# A nanobody on the helices of a DUF4404 protein

The surface this nanobody covers is mostly helical, with small and nonpolar side chains flanked by acidic and polar ones. It belongs to the target, a DUF4404 family protein from a Leptospiraceae bacterium, and the sequence shown may be a single domain.

Target sequence: MIQDTISKIEENIKNTQNINDEKKEAILGLINSLKEEVIELSKTNHEDATTVANFTKVSTHEATKSTKDEELLGLSLKGLSQSVTKFEASHPDLVAVVNSICSSLSNSGF

Starting nanobody: QVQLQESGGGLVQPGGSLRLSCAASGTISDHNLMGWYRQAPGKERELVASIDEEDNTYYAESVEGRFTISRDNVKNTLYLQMNSLKPEDTAMYYCRDLQTRSWGQGTQVTVSS

All structures and binding outcomes here come from a prediction model, not from measurement. Numbering is sequential along each chain and follows no antibody scheme. Every mutation is in the binder, and each variant is compared with the parent sequence, the best design up to that point.

## 1. What happens if histidine 31 and leucine 98 both go to asparagine?

Binding is predicted to be greatly impaired. In the parent sequence, His31 of CDR1 rests on the target's Glu25 and Ala26, and Leu98 of CDR3 on its Asp93. Asparagine may offer too little packing surface, but the model cannot place this variant reliably.

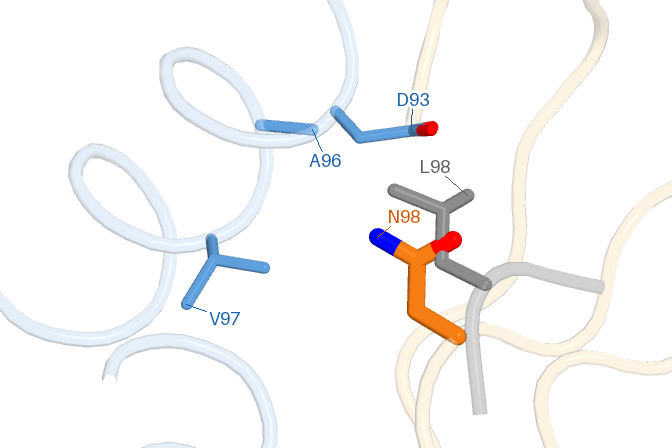
Leucine 98 to asparagine near the target's Asp93, Ala96 and Val97, with the old side chain gray, the new one orange and the target's residues blue. Dashes in these pictures mark polar contacts in a single prediction; the description keeps to bonds found in a majority of the models.

## 2. What about leucine 33 to isoleucine, with asparagine 56 to alanine?

By the model, this variant is far less likely to bind, and its position is uncertain. The binder's Leu33 lies against the target's Ala96, Val97 and Ser100. In CDR2, Asn56 touches the target's Ser103 and hydrogen-bonds to its Asn107, a bond that alanine's side chain cannot make. Either mutation could be responsible.

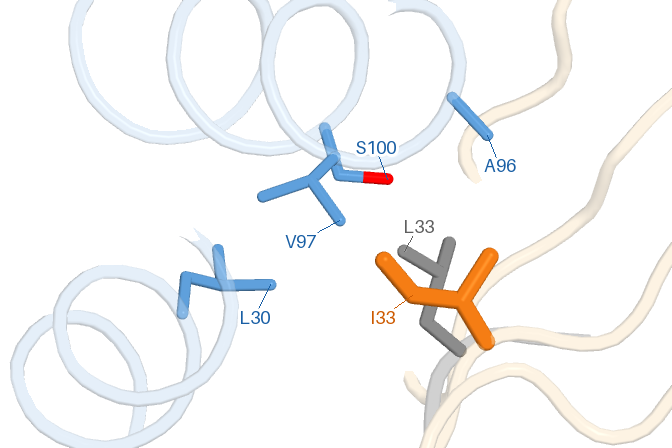
Leucine 33 to isoleucine beside the target's Leu30, Ala96, Val97 and Ser100.

## 3. Suppose leucine 33 to isoleucine comes with serine 50 to alanine?

The pair is predicted to impair binding severely, with no dependable pose. The binder's Ser50 only grazes the target's Ala96, so suspicion falls on isoleucine, which branches closer to the backbone than leucine and may fit poorly. It is never tested alone, however.

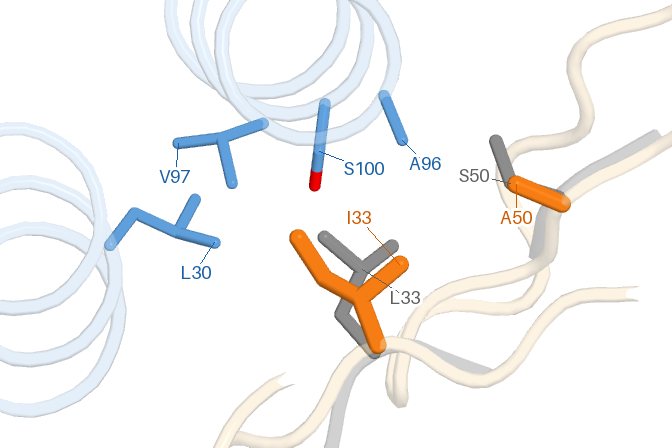
Leucine 33 to isoleucine and serine 50 to alanine, near the target's Leu30, Ala96, Val97 and Ser100.

## 4. What comes of aspartate 52 to serine and leucine 98 to tyrosine?

Binding becomes much less likely, by the model. The binder's Asp52 hydrogen-bonds to the target's Ser100, which a shorter serine might not reach, while tyrosine may crowd the target's Asp93. Without a trustworthy pose, both ideas remain guesses.

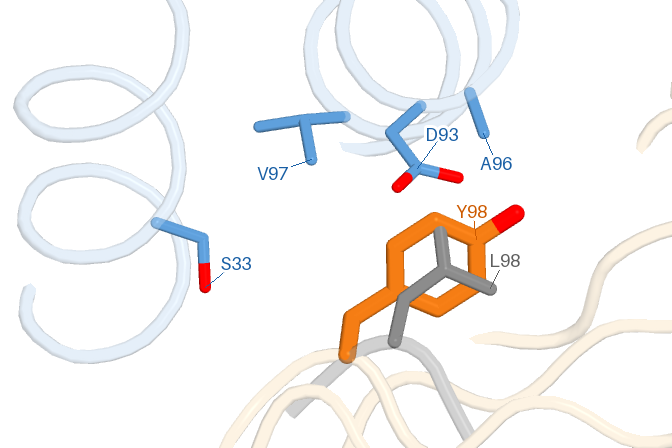
Leucine 98 to tyrosine near the target's Ser33, Asp93, Ala96 and Val97.

## 5. How does serine 50 to asparagine fare with tyrosine 58 to serine?

This combination is predicted to impair binding. The binder's Tyr58 hydrogen-bonds to the target's Glu88 and leans on its Asn99. Serine probably falls short of Glu88, and asparagine adds bulk near the target's Ala96, but the variant's own contacts are unresolved.

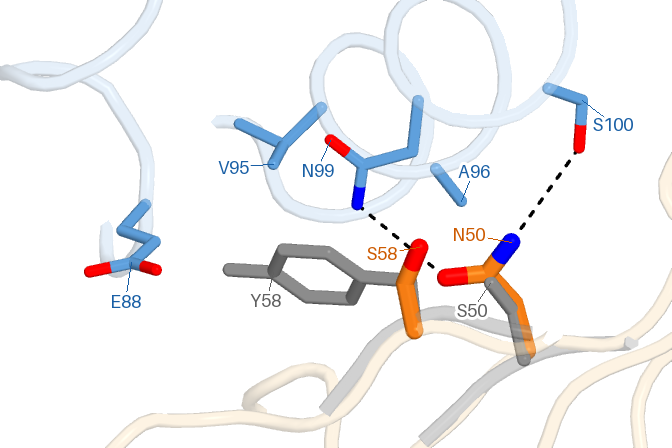
Tyrosine 58 to serine and serine 50 to asparagine, near the target's Glu88, Ala96 and Asn99.

## 6. What if we take histidine 31 to leucine and tyrosine 58 to glutamate?

The model rates this variant far less likely to bind and settles on no pose. Leucine removes the polar ring lying by the target's Glu25. Glutamate brings a negative charge toward the target's Glu88, where repulsion could replace a hydrogen bond.

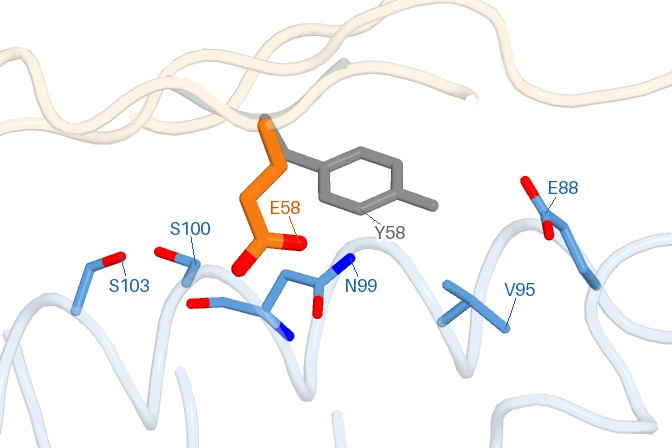
Tyrosine 58 to glutamate, laid onto the parent sequence's pose near the target's Glu88, Val95 and Asn99.

## 7. And histidine 31 to leucine with glutamine 99 to threonine?

Predicted binding is again heavily impaired, and the placement is unreliable. The binder's Gln99 merely brushes the target's Leu30 and Ser33, so it has little to lose. Replacing His31 is the likelier cause, though this pair cannot prove it.

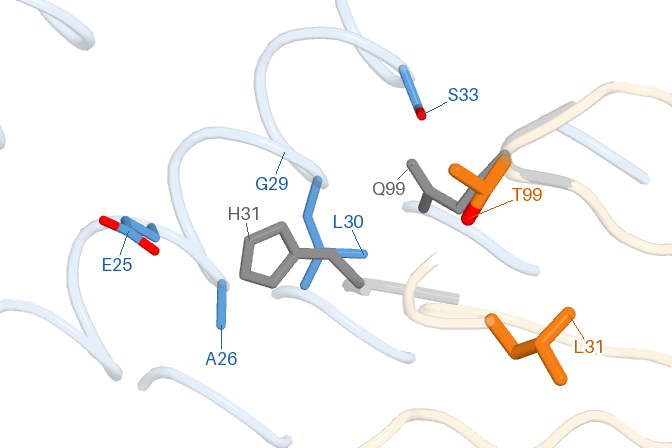
Histidine 31 to leucine and glutamine 99 to threonine, laid onto the parent sequence's pose near the target's Glu25, Ala26, Leu30 and Ser33.

## 8. What does tyrosine 58 to lysine do alone?

It is predicted to impair binding sharply. Lysine could in principle pair with the target's Glu88, yet no convincing complex forms. Perhaps its flexible, charged chain is a poor substitute for the ring's packing on the target's Asn99.

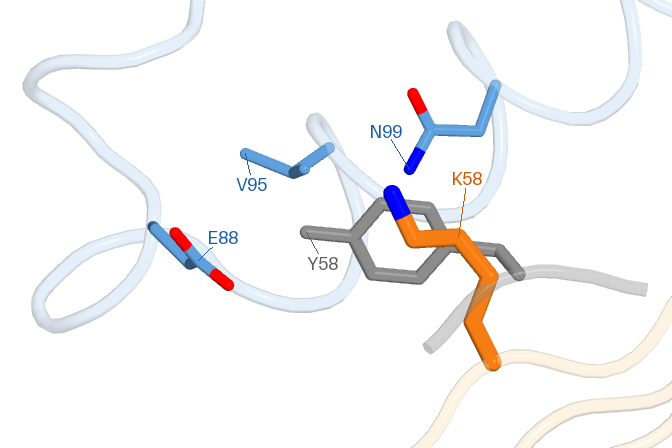
Tyrosine 58 to lysine near the target's Glu88, Val95 and Asn99.

## 9. Where do aspartate 52 to glutamine and asparagine 56 to aspartate lead?

They leave the nanobody much less likely to bind, by the model, and without a clear pose. Both original side chains form hydrogen bonds, to the target's Ser100 and Asn107 respectively. Aspartate 56 keeps asparagine's shape but loses its hydrogen-bond donor, which may matter here.

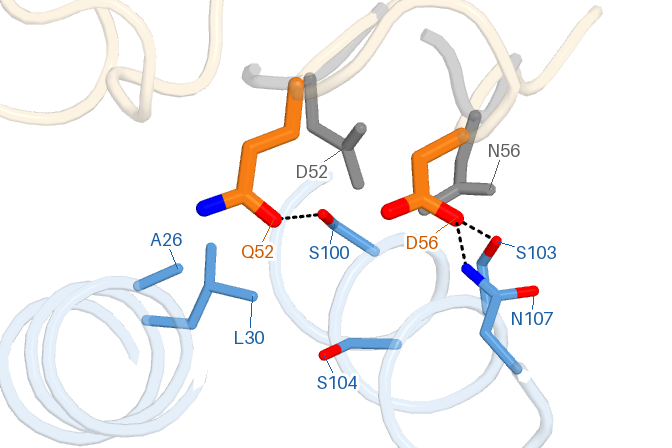
Asparagine 56 to aspartate and aspartate 52 to glutamine, near the target's Ala26, Ser100, Ser103 and Asn107.

## 10. What about leucine 98 to isoleucine, with glutamine 99 to methionine?

Together they are predicted to improve binding greatly, and this variant becomes the parent sequence. Ile98 rests on the target's Asp93, as leucine did. Where glutamine hardly made contact, Met99 lies along the target's Gly29, Leu30 and Ser33, a stretch that plausibly suits a flexible nonpolar chain. The hydrogen bond to the target's Asn107 also passes from the binder's Asn56 to its Glu54. Neither mutation can claim the gain alone.

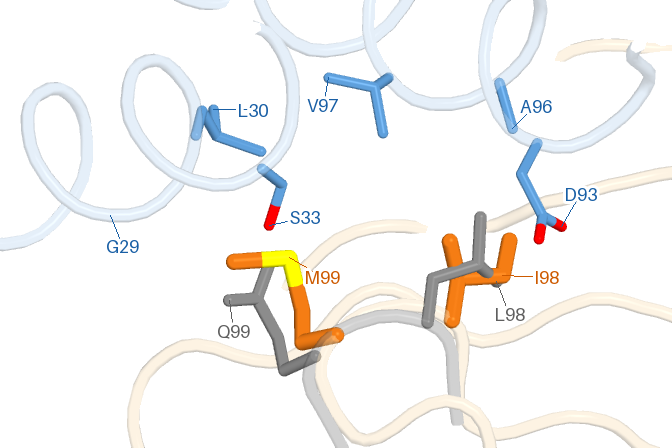
Leucine 98 to isoleucine and glutamine 99 to methionine, beside the target's Gly29, Leu30, Ser33 and Asp93.

## 11. What follows from histidine 31 to leucine and methionine 99 to tyrosine?

A large drop in the likelihood of binding is predicted. Leu31 keeps no stable contact, whereas histidine rested on the target's Glu25 and Ala26. Tyr99 only skims the target's Gly29, Asn32, Ser33 and Glu36, so packing thins at both positions.

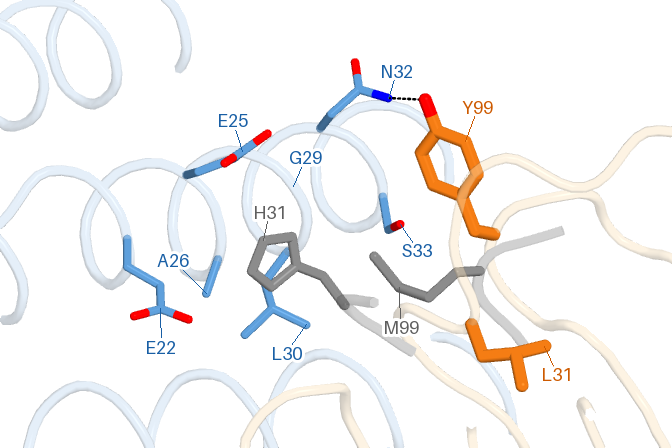
Methionine 99 to tyrosine and histidine 31 to leucine, near the target's Glu25, Ala26, Gly29 and Ser33.

## 12. How does arginine 101 to lysine compare?

This mutation is predicted to improve binding and is carried forward. Arginine, in CDR3, forms salt bridges with the target's Glu36 and Glu37, while lysine pairs with Glu37 only. Both complement this acidic patch, and the contacts do not explain the preference for lysine.

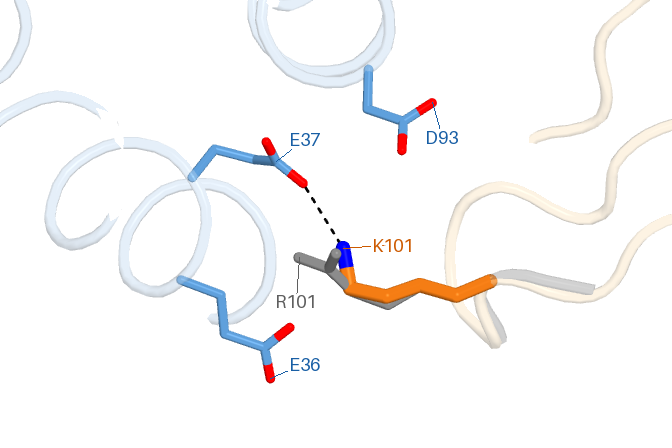
Arginine 101 to lysine near the target's Glu36, Glu37 and Asp93.

## 13. What happens with leucine 33 to asparagine?

By the model, binding is far less likely, and no reliable pose remains. Asparagine is close to leucine in size but polar. Against the target's Ala96 and Val97, its amide would probably shed water without finding enough hydrogen-bond partners.

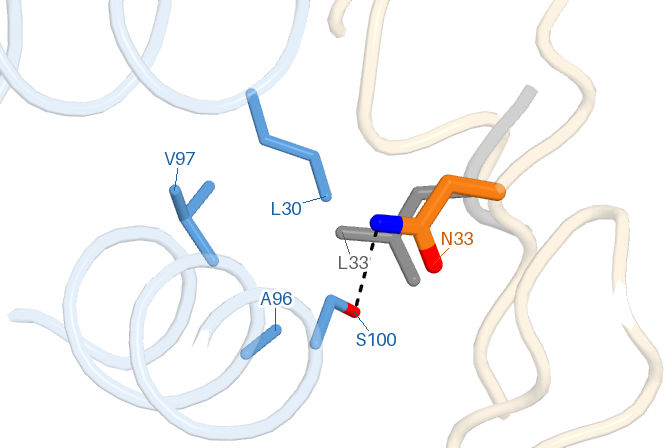
Leucine 33 to asparagine beside the target's Leu30, Ala96, Val97 and Ser100.

## 14. Suppose we combine tyrosine 58 to lysine with lysine 101 to arginine?

The result is predicted to impair binding substantially. Tyrosine bonded to the target's Glu88 and covered its Val95 and Asn99, but Lys58 scarcely reaches Asn99. The binder's framework Leu47 also loses contact with the target's Ala96. Arg101 regains the target's Glu36, yet each mutation was already disfavored in a separate comparison.

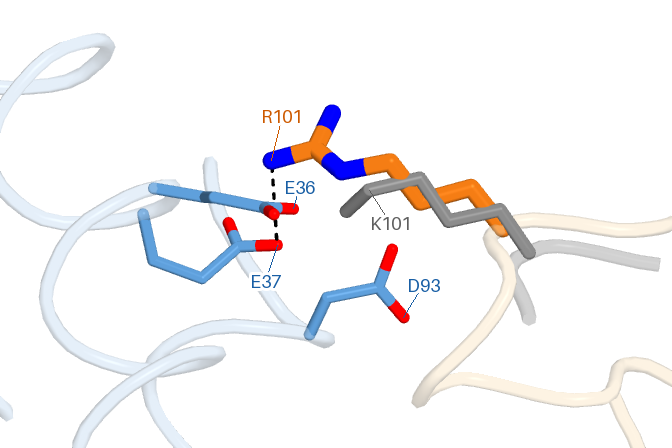
Lysine 101 to arginine near the target's Glu36, Glu37 and Asp93.

## 15. What about leucine 33 to phenylalanine?

The model finds this variant much less likely to bind. The ring keeps leucine's contacts and adds the target's Leu30. Elsewhere, though, the binder's His31, Glu54 and Ile98 lose their contacts with the target's Ala26, Asn107 and Asp93, respectively. The extra bulk seems to wedge the surfaces apart.

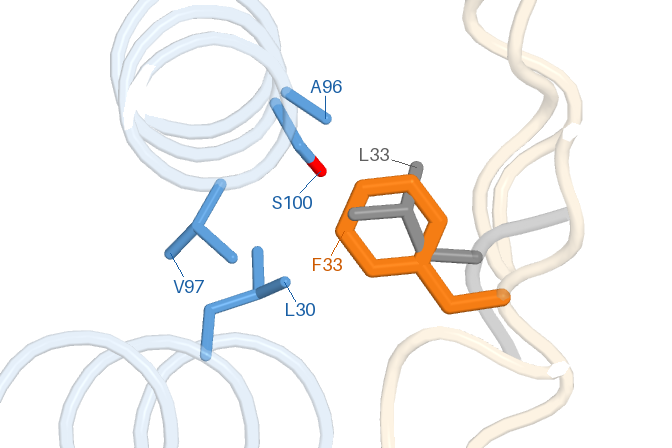
Leucine 33 to phenylalanine beside the target's Leu30, Ala96, Val97 and Ser100.

## 16. What does asparagine 56 to glutamine change?

Lengthening this side chain by one carbon is predicted to impair binding greatly. Both amides rest on the target's Ser103, so the contacts leave the loss unexplained.

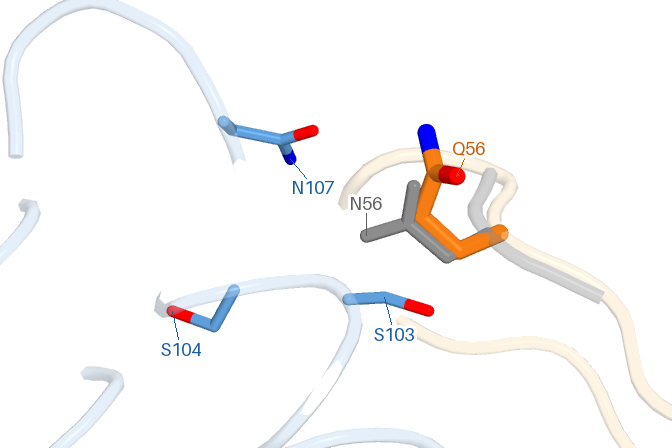
Asparagine 56 to glutamine near the target's Ser103, Ser104 and Asn107.

## 17. And methionine 99 to threonine, with lysine 101 to arginine?

Predicted binding is about unchanged, and the parent sequence stays. Thr99 gives up methionine's packing on the target's Gly29 and Leu30 and just grazes its Ser33. Meanwhile, Arg101 bridges to the target's Glu36 as well as Glu37, and the binder's His31 gains a hydrogen bond to the target's Glu25. These changes may offset one another, so methionine does not appear essential.

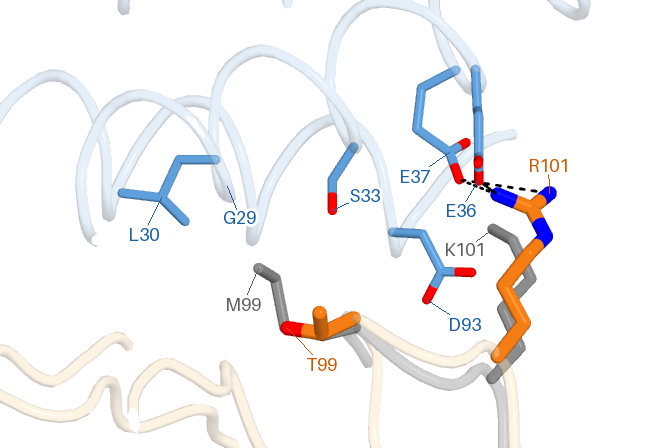
Lysine 101 to arginine and methionine 99 to threonine, near the target's Gly29, Leu30, Ser33, Glu36 and Glu37.

## 18. What comes of aspartate 52 to glutamine with tyrosine 58 to asparagine?

By the model, this variant is more likely to bind, and both mutations are kept. Gln52 leaves the target's Ser100 to pack on its Ala26 and Leu30 and hydrogen-bond to the Ala26 backbone. Asn58 lets go of the target's Glu88 and Val95, stays on its Asn99 and bonds to its Ser103.

Their neighbors rearrange too. The binder's Asn56 shifts from the target's Ser103 to bond with the Ser100 backbone, and its Leu33 reaches the target's Leu30. The binder's Glu54 loses the target's Lys23 and Asn107, and the backbone of its Asp55 takes up Asn107. Since glutamine 52 fared badly alongside aspartate 56, the gain probably depends on this whole network.

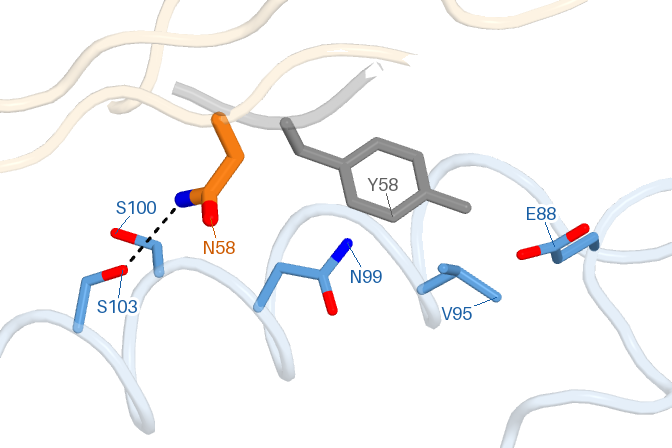
Tyrosine 58 to asparagine near the target's Glu88, Val95, Asn99, Ser100 and Ser103.

## What does this target want from a binder?

The best design is variant 18, which carries Gln52, Asn58, Ile98, Met99 and Lys101. Its interface is modelled with confidence, and it is predicted to be far more likely to bind than the starting nanobody.

Final sequence: QVQLQESGGGLVQPGGSLRLSCAASGTISDHNLMGWYRQAPGKERELVASIQEEDNTNYAESVEGRFTISRDNVKNTLYLQMNSLKPEDTAMYYCRDIMTKSWGQGTQVTVSS

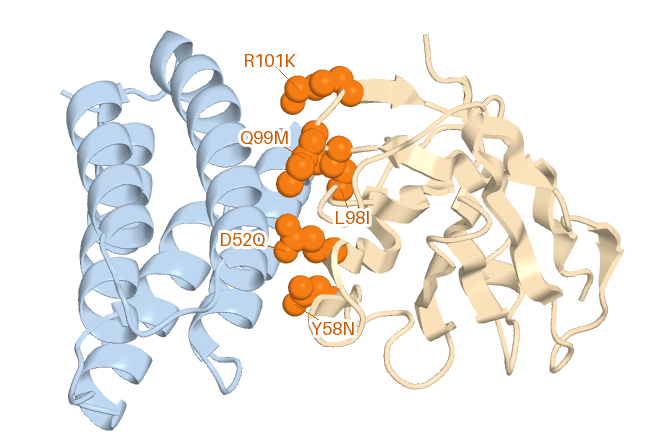
The whole final complex, with the target pale blue, the binder pale orange and side chains that differ from the start as orange spheres.

At the center, the predictions favor leucine at binder position 33, against the target's Leu30, Ala96, Val97 and Ser100. They also favor keeping His31 on the target's Glu22, Glu25 and Ala26, although it was never mutated alone. In CDR2, they prefer the neutral amides Gln52, Asn56 and Asn58 as a set, hydrogen-bonding to the target's Ala26, Ser100 and Ser103.

In CDR3, the model favors aliphatic Ile98 on the target's Asp93, with methionine or possibly threonine at 99. Positive charge meets the acidic edge, where the binder's Lys101 finally pairs with the target's Glu37 and Asp93. The binder's Arg96 and framework Tyr37 also engage Asp93, and its Leu47 covers the target's Ala96, but these three positions remain untested.

The predictions argue against a polar or aromatic residue at binder position 33, glutamine at 56 and lysine at 58. On evidence from paired mutations only, they also discourage isoleucine at 33, leucine at 31, acidic residues at 56 or 58, and tyrosine at 98 or 99.